The target is a FeoA-like domain from Halobacteriaceae, a family of small proteins associated with ferrous iron transport. The site spans helices, strands and loops, mixing charged side chains with small and hydrophobic ones.

Target sequence: MNSSEESGTVVAEMEAGQTGRIERVGAEIRKQVTSMGVRPGQELEFHTKQPFNGPVVVSVGHSMTSLSREYARQIIVSLE

Starting nanobody: QVQLVETGGGLVQAGGSLRLSCAASGRSISGYIMAWFRQAPGTEREFVALIYTDGGTRYADSVKGRFVISRDNDKNMAYLQMNSLKSEDTAIYYCGAVHSRDVDNLFEPEGYRYWGQGTQVTVSS

Predicted structure:
């Protein structure tokens, strides 16, 4: 049962109001999202997901940002 | 643990089509990113296509517009529809899987935890 260190949640699969600490960011998007403040150790709050494979809206730290669904599929948080 | 078994390989004429299947067992694939890689003689195993848990897809440039990856979570299957086949598509095709929470290096073989034993596709001119 993967209940502790293996229980991460993908940002693209979060629900409104959930928060978590970023644990991992996929290698191929790491450079792009680091400039947006998306890096391990930062807090992330999920706000909403646009329909039809649209972006997700999150807060990282205290800054609100929009992430493409592709990026959101590659960011892993530990839920609080 | 997830066990993967590929089927559907064979000999086909250039311009033809094949559909590869990847049957998974042990766990539902609904939480897994599924991918196809291939390895031709004298080359490294290379990325072909992947499909995310929500159905989003990515393709290698060499197969875009010709190959279609899909999944059927209810049947625990992933598929690769291969159209307009060329001789350079000749390879052993491998199905790979990794849980979405473990995503990293998705375009490299080390990004995947589980592999099938492969199925041979041979495209003759």
């Amino acid at each position: 049962m993967n209940s502790s260190e293996e229980s991460g949640t993908v940002v693209a699969e979060m629900e409104a109001g959930q928060t978590g600490r970023i644990e991992r960011v996929g290698a191929e998007i790491r450079k792009q999202v680091t400039s947006m403040g998306v890096r391990p150790g930062q807090e992330l709050e999920f706000h909403t997901k646009q329909p039809f494979n649209g972006p997700v809206v999150v807060s990282v730290g205290h800054s609100m940002t929009s992430l493409s669904r592709e990026y959101a599929r590659q960011i892993i948080v530990s839920l609080e | 643990q997830v066990q993967l078994v590929e089927t559907g390989g064979g000999l086909v004429q250039a311009g033809g089509s094949l559909r590869l299947s990847c049957a998974a067992s042990g766990r539902s694939i609904s939480g897994y990113i599924m991918a196809w890689f291939r390895q031709a003689p004298g080359t490294e195993r290379e990325f072909v296509a992947l499909i995310y848990t929500d159905g989003g897809t990515r393709y290698a440039d060499s197969v875009k517009g010709r190959f279609v990856i899909s999944r059927d979570n209810d049947k625990n299957m992933a598929y690769l529809q291969m159209n307009s086949l060329k001789s350079e598509d000749t390879a052993i095709y491998y199905c790979g899987a990794v849980h979405s929470r473990d995503v990293d290096n998705l375009f490299e073989p080390e990004g995947y935890r589980y592999w099938g034993q492969g199925t041979q596709v041979t495209v003759s001119s």

Residues are numbered sequentially along each chain, not by an antibody scheme, and every substitution is in the nanobody, which meets the target through its CDR2 and CDR3 loops. All structures and outcomes here are computed predictions, not laboratory measurements. Each mutant is compared with the current lead, initially the starting nanobody.

## Mutant 1: positions 104 and 105

Q: What happens with lysine in place of Asp104 and phenylalanine in place of Asn105?

A: The pair is predicted to weaken binding. In CDR3, Asp104 hydrogen-bonds to the backbone of target Ala27, while Asn105 grazes target Ala27 and Glu28. The mutant has no reliable pose, but lysine probably cannot replace aspartate as a hydrogen-bond acceptor.

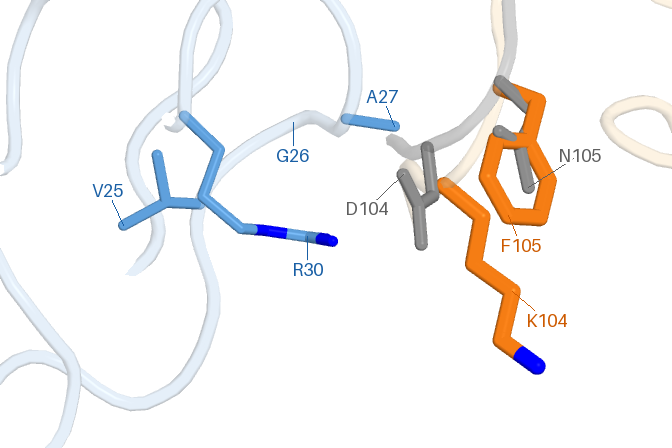
Lys104 and Phe105 laid onto the earlier pose near target Ala27 and Arg30, with old side chains gray, new ones orange and target residues blue. Only one of the repeated predictions is pictured each time, with dashes for its possible hydrogen bonds; only those that persist from model to model count as bonds in the text.

## Mutant 2: positions 56 and 99

Q: What about alanine in place of Gly56 and aspartate in place of His99?

A: This mutant is predicted to bind better and becomes the current lead. CDR2 position 56 still only brushes target Arg73, and CDR3 position 99 makes no lasting contact either way. Asp104 gains a backbone-to-backbone hydrogen bond with target Ala27, but Ser100 loses its bond to target Glu13, and Arg101 its contacts with target Ser7 and Arg24. These changes do not clearly explain the gain.

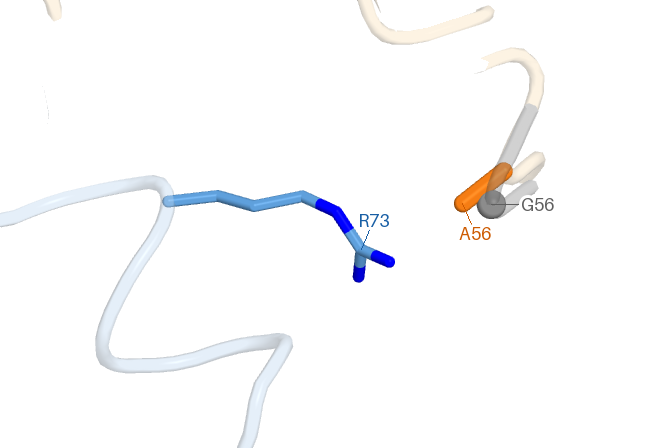
Alanine in place of Gly56, beside target Arg73.

## Mutant 3: positions 100 and 103

Q: How do leucine in place of Ser100 and phenylalanine in place of Val103 fare?

A: They make a far poorer predicted binder. In the lead's CDR3, Ser100 skims target Val10 and Ile76, and Val103 rests against target Gln74. No dependable pose emerges; one possibility is that an aromatic ring overfills valine's space.

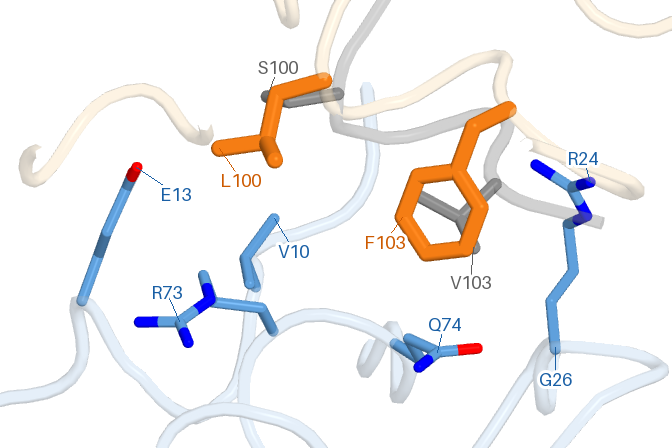
Leu100 and Phe103 with target Val10, Glu13 and Gln74.

## Mutant 4: positions 52 and 100

Q: What follows from valine in place of Tyr52 and proline in place of Ser100?

A: Binding is predicted to weaken greatly. Tyr52, in CDR2, hydrogen-bonds to target Glu70 and Gln74 and lies against target Glu70 and Arg73. Valine has neither its reach nor its hydroxyl, and proline may distort CDR3. With the pose uncertain, either could be responsible.

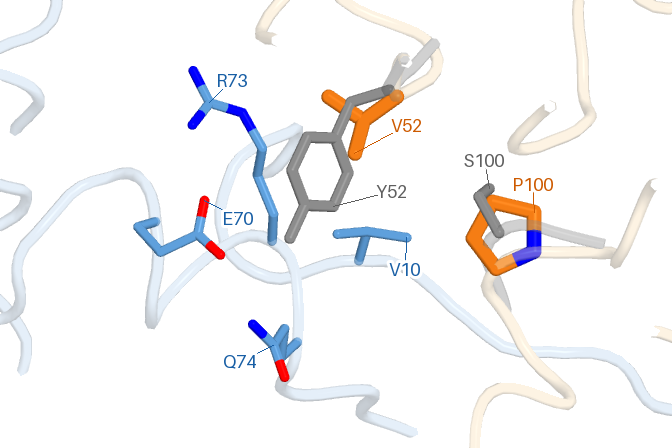
Val52 and Pro100 laid onto the earlier pose near target Val10, Glu70, Arg73 and Gln74.

## Mutant 5: positions 102 and 113

Q: What do asparagine in place of Asp102 and phenylalanine in place of Arg113 do?

A: The mutant scores far below the current lead in predicted binding. Asp102 only grazes target Arg24, whereas Asn102 settles against target Glu6; CDR3 position 113 has no persistent contact in either form. Asp104 gains packing on target Gly26, but Tyr52 loses its hold on target Glu70 and Gln74, suggesting a cost transmitted to CDR2.

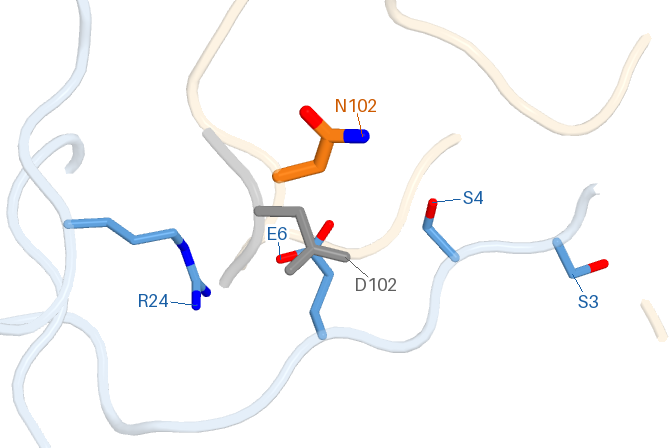
Asparagine in place of Asp102, near target Glu6 and Arg24.

## Mutant 6: positions 53 and 105

Q: How does the nanobody respond to serine in place of Thr53 and tyrosine in place of Asn105?

A: It is predicted to bind more weakly. In CDR2, Thr53 hydrogen-bonds to target Glu13, which Ser53 merely brushes. Tyr105 packs against target Ala27 more closely than asparagine does, apparently without a net benefit.

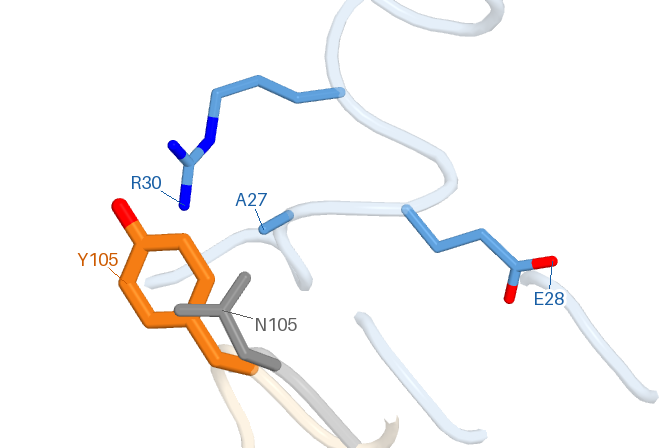
Tyrosine in place of Asn105, near target Ala27, Glu28 and Arg30.

## Mutant 7: positions 53 and 101

Q: And serine in place of Thr53 with lysine in place of Arg101?

A: This combination is a poorer predicted binder. Here Ser53 keeps the bond to target Glu13, and Val103 gains a backbone bond to target Arg24. Lys101 still touches target Gly8 but loses arginine's hydrogen bond to the backbone of target Glu6. Arginine's branched tip may matter beyond its charge, although both serine mutants lose ground.

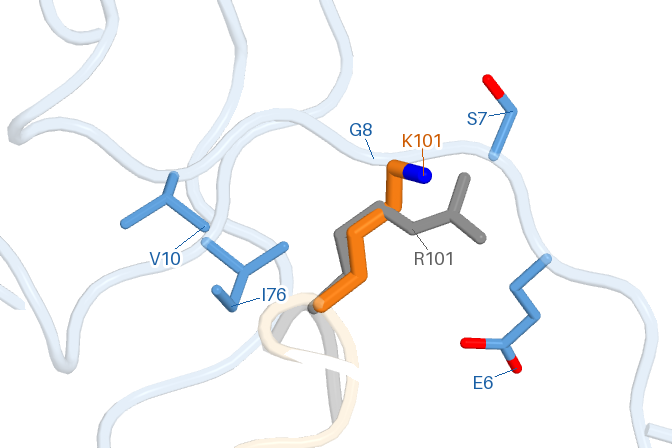
Lysine in place of Arg101, near target Glu6, Ser7 and Gly8.

## Mutant 8: positions 54 and 100

Q: What comes of serine in place of Asp54 and glutamate in place of Ser100?

A: The prediction is much weaker binding. Asp54, in CDR2, packs against target Arg73 and forms a salt bridge that serine cannot make. Glutamate would also put negative charge near target Glu13. Both costs are plausible, but the mutant's placement is too uncertain to tell.

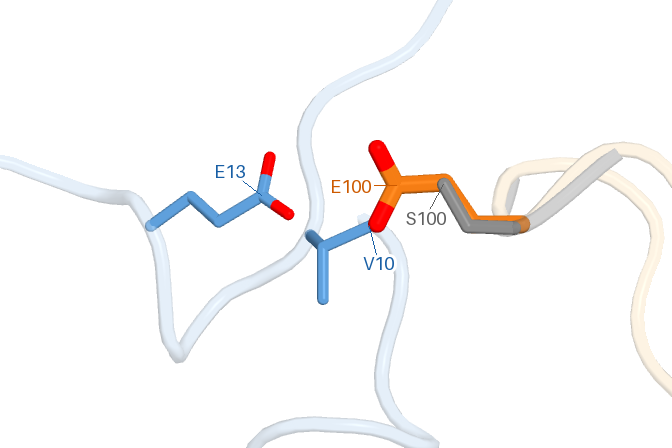
Glutamate in place of Ser100, laid onto the earlier pose near target Val10 and Glu13.

## Mutant 9: positions 100 and 104

Q: What is the effect of alanine in place of Ser100 and glycine in place of Asp104?

A: The mutant is predicted to bind far worse. Ala100 skims target Val10 and Ile76 just as serine does. Gly104 keeps the backbone bond to target Ala27, but aspartate's side-chain bond to that residue and its salt bridge with target Arg30 disappear. The pose shifts, suggesting that the carboxylate helps anchor CDR3.

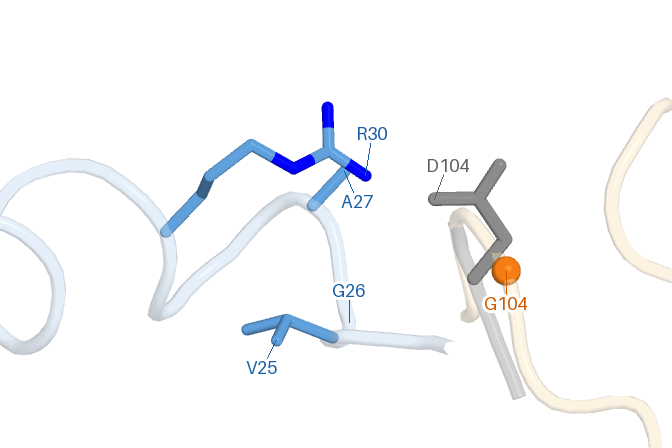
Glycine in place of Asp104, near target Ala27 and Arg30.

## Mutant 10: positions 27 and 103

Q: How about lysine in place of Arg27 and leucine in place of Val103?

A: These substitutions are predicted to weaken binding sharply, and no trustworthy pose results. The nanobody's Arg27, in CDR1, hardly reaches target Ser4, while Val103 sits against target Gln74. Suspicion therefore falls on leucine's longer, differently branched side chain, though it is not tested alone.

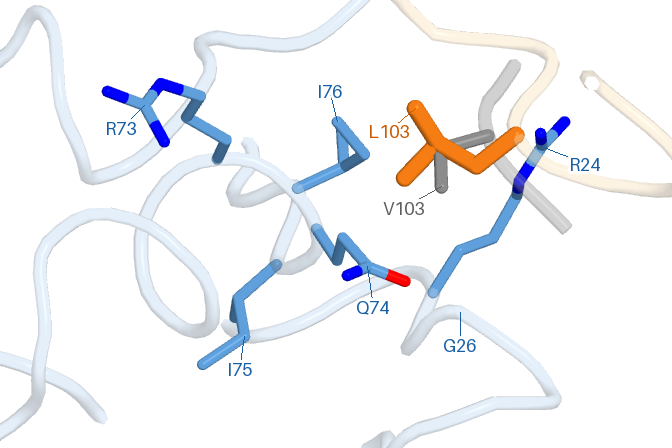
Leucine in place of Val103, near target Gly26, Gln74 and Ile76.

## Mutant 11: positions 100 and 105

Q: What happens with lysine in place of Ser100 and glycine in place of Asn105?

A: The mutant is predicted to bind more tightly, and both substitutions carry forward. Where serine makes only glancing contact, Lys100 packs against target Val10 and Glu13 and forms a salt bridge with the latter. Its long stem and positive tip seem to suit this patch. Gly105, like asparagine, just brushes target Ala27, so its share is unclear.

Elsewhere, Ala56 packs against target Arg73 and Arg101 against target Ser7. Asp104 loses its backbone-to-backbone bond, and Asp99 approaches the like-charged target Glu6.

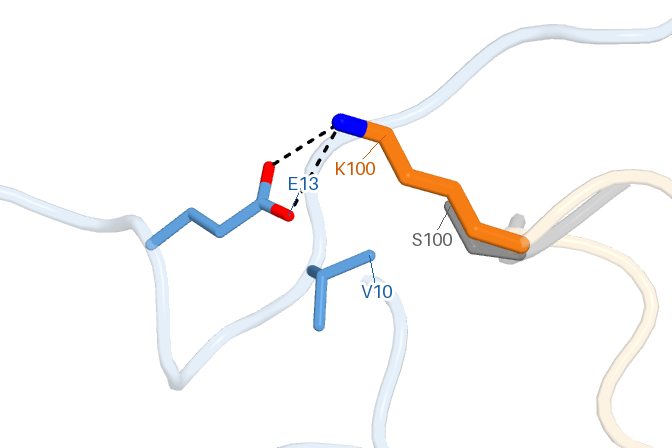
Lysine in place of Ser100, beside target Val10 and Glu13.

## Mutant 12: positions 103 and 104

Q: How do glutamate in place of Val103 and tyrosine in place of Asp104 compare?

A: Their predicted binding falls far below the current lead's. Val103 now nestles against target Gly26, Gln74 and Ile76, where a charge may be hard to bury. Tyrosine cannot reproduce Asp104's salt bridge with target Arg30. Without a credible pose, both explanations remain inferences.

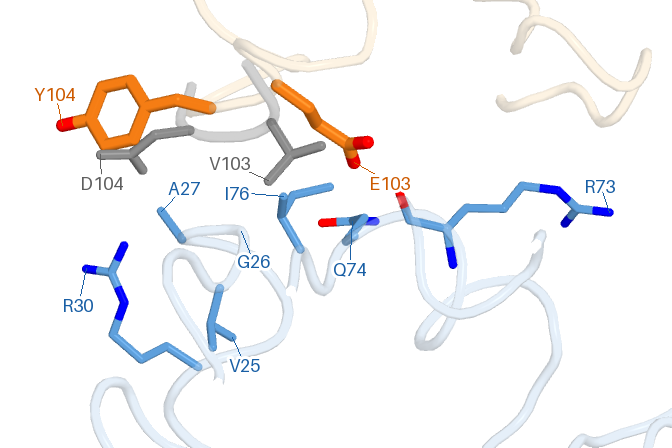
Glu103 and Tyr104 laid onto the earlier pose near target Gly26, Arg30, Gln74 and Ile76.

## Mutant 13: positions 56 and 113

Q: What about glycine in place of Ala56 and glutamine in place of Arg113?

A: The pair is predicted to strengthen binding, giving a new lead with the original glycine restored. Both positions lose contact: Gly56 only grazes target Arg73, and Gln113 gives up arginine's hydrogen bond to target Ser3. The benefit may be indirect, since Thr53 gains a bond to target Glu13, Asp102 forms a salt bridge with target Arg24, and Asp99's close charge pairing with target Glu6 eases.

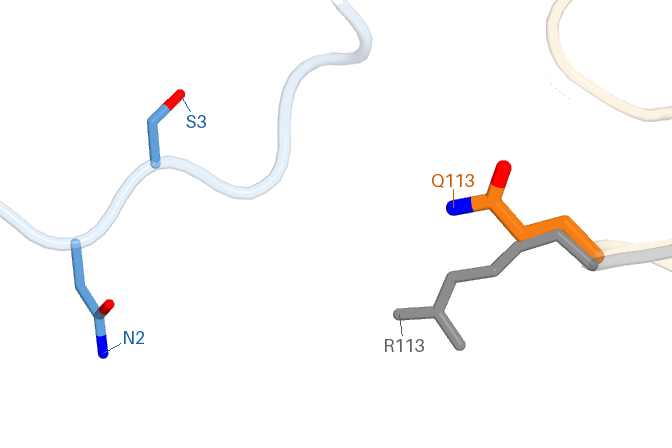
Glutamine in place of Arg113, near target Asn2 and Ser3.

## Mutant 14: positions 99 and 107

Q: What do glutamine in place of Asp99 and leucine in place of Phe107 bring?

A: The result is a much poorer predicted binder. Asp99 rests on target Glu6 and Phe107, also in CDR3, on target Glu28; neither replacement keeps a stable contact. Tyr52 loses its bond to target Gln74, Lys100 its packing on target Glu13, and Arg101 its bond to target Glu6. The original residues may help seat the whole loop.

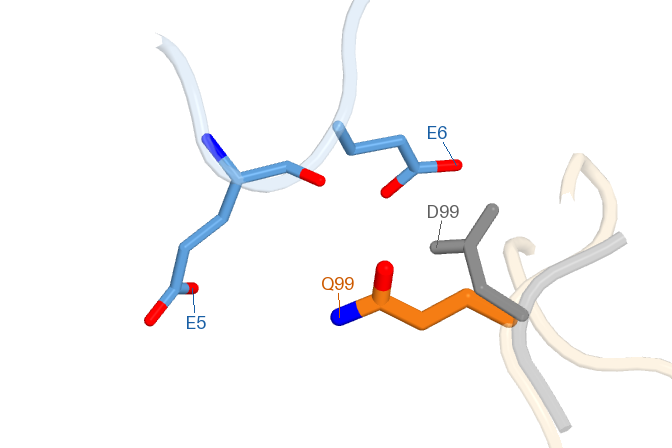
Glutamine in place of Asp99, near target Glu5 and Glu6.

## Mutant 15: positions 99 and 103

Q: What follows from histidine in place of Asp99 and proline in place of Val103?

A: This mutant is predicted to bind much more weakly. His99 lets go of target Glu6, and Pro103 keeps target Gln74 but loses Gly26 and Ile76. New bonds to target Ser4 and Glu5 apparently cannot offset others lost by Tyr52, Arg101 and Asp104. Proline's ring may reshape CDR3, though histidine could contribute.

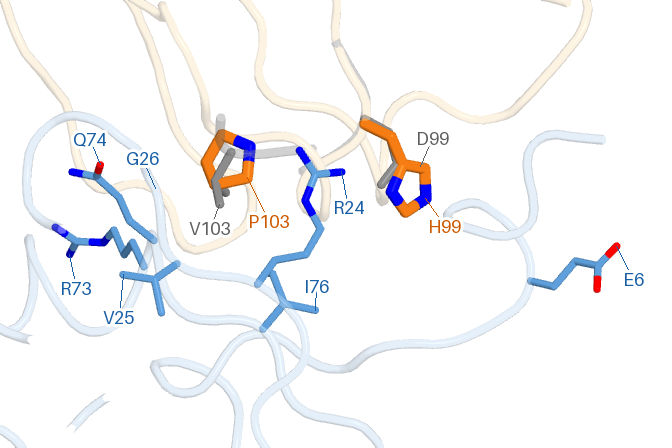
His99 and Pro103 with target Glu6, Gly26, Gln74 and Ile76.

## Mutant 16: positions 54 and 101

Q: How do glutamate in place of Asp54 and isoleucine in place of Arg101 fare?

A: Predicted binding is far worse, with no convincing pose. Arg101 stretches across target Glu6, Ser7, Gly8 and Ile76, and isoleucine lacks both its length and its hydrogen-bonding tip. Glutamate keeps Asp54's charge but may be too long for the same pairing with target Arg73.

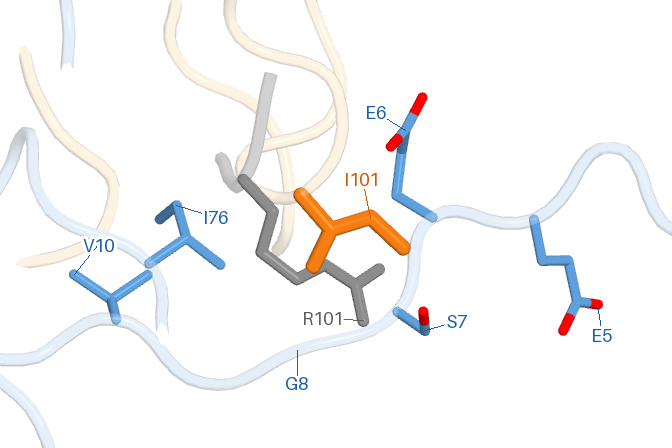
Isoleucine in place of Arg101, laid onto the earlier pose near target Glu6, Ser7, Gly8 and Ile76.

## What the predictions favor

The best design is mutant 13, which differs from the start by Asp99, Lys100, Gly105 and Gln113. It is predicted to bind far better than the starting nanobody, with a confidently modelled interface.

Final nanobody: QVQLVETGGGLVQAGGSLRLSCAASGRSISGYIMAWFRQAPGTEREFVALIYTDGGTRYADSVKGRFVISRDNDKNMAYLQMNSLKSEDTAIYYCGAVDKRDVDGLFEPEGYQYWGQGTQVTVSS

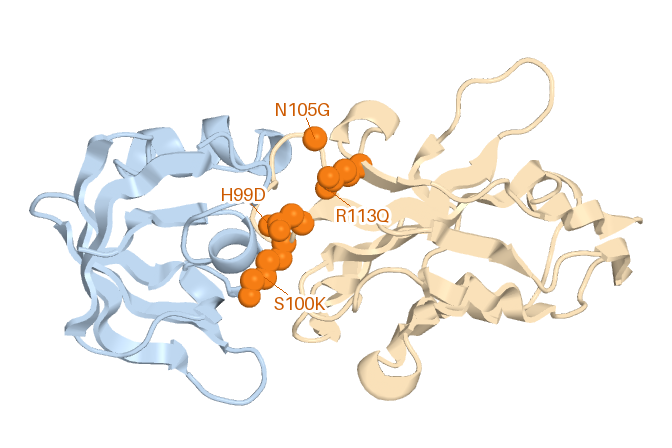
The final complex, with the target pale blue, the nanobody pale orange and side chains that differ from the start as orange spheres.

In CDR2, the predictions favor Tyr52's ring and hydroxyl against target Glu70, Arg73 and Gln74, Thr53's hydroxyl at target Glu13, and a short acid at 54 facing target Arg73. Arg58 adds salt bridges to target Glu28 and Glu70, though it is never varied.

In CDR3, they favor matched charges: Lys100 with target Glu13, Asp102 with target Arg24, and Asp104 with target Arg30. Arg101 lines the target's Glu6 to Gly8 loop, compact Val103 fits against target Gly26, Gln74 and Ile76, and Leu106 and Phe107 cover target Gln74 and Glu28 respectively. Asp99 is favored too, for reasons its contacts leave unclear.

Because substitutions come in pairs, individual blame is tentative. Still, the predictions argue against enlarging, charging or rigidifying Val103, removing the acids at 54, 102 or 104, replacing Tyr52 or Arg101, and putting aromatic rings at 105. Even conservative swaps deserve caution, since this site appears to need the right shape as well as the right charge.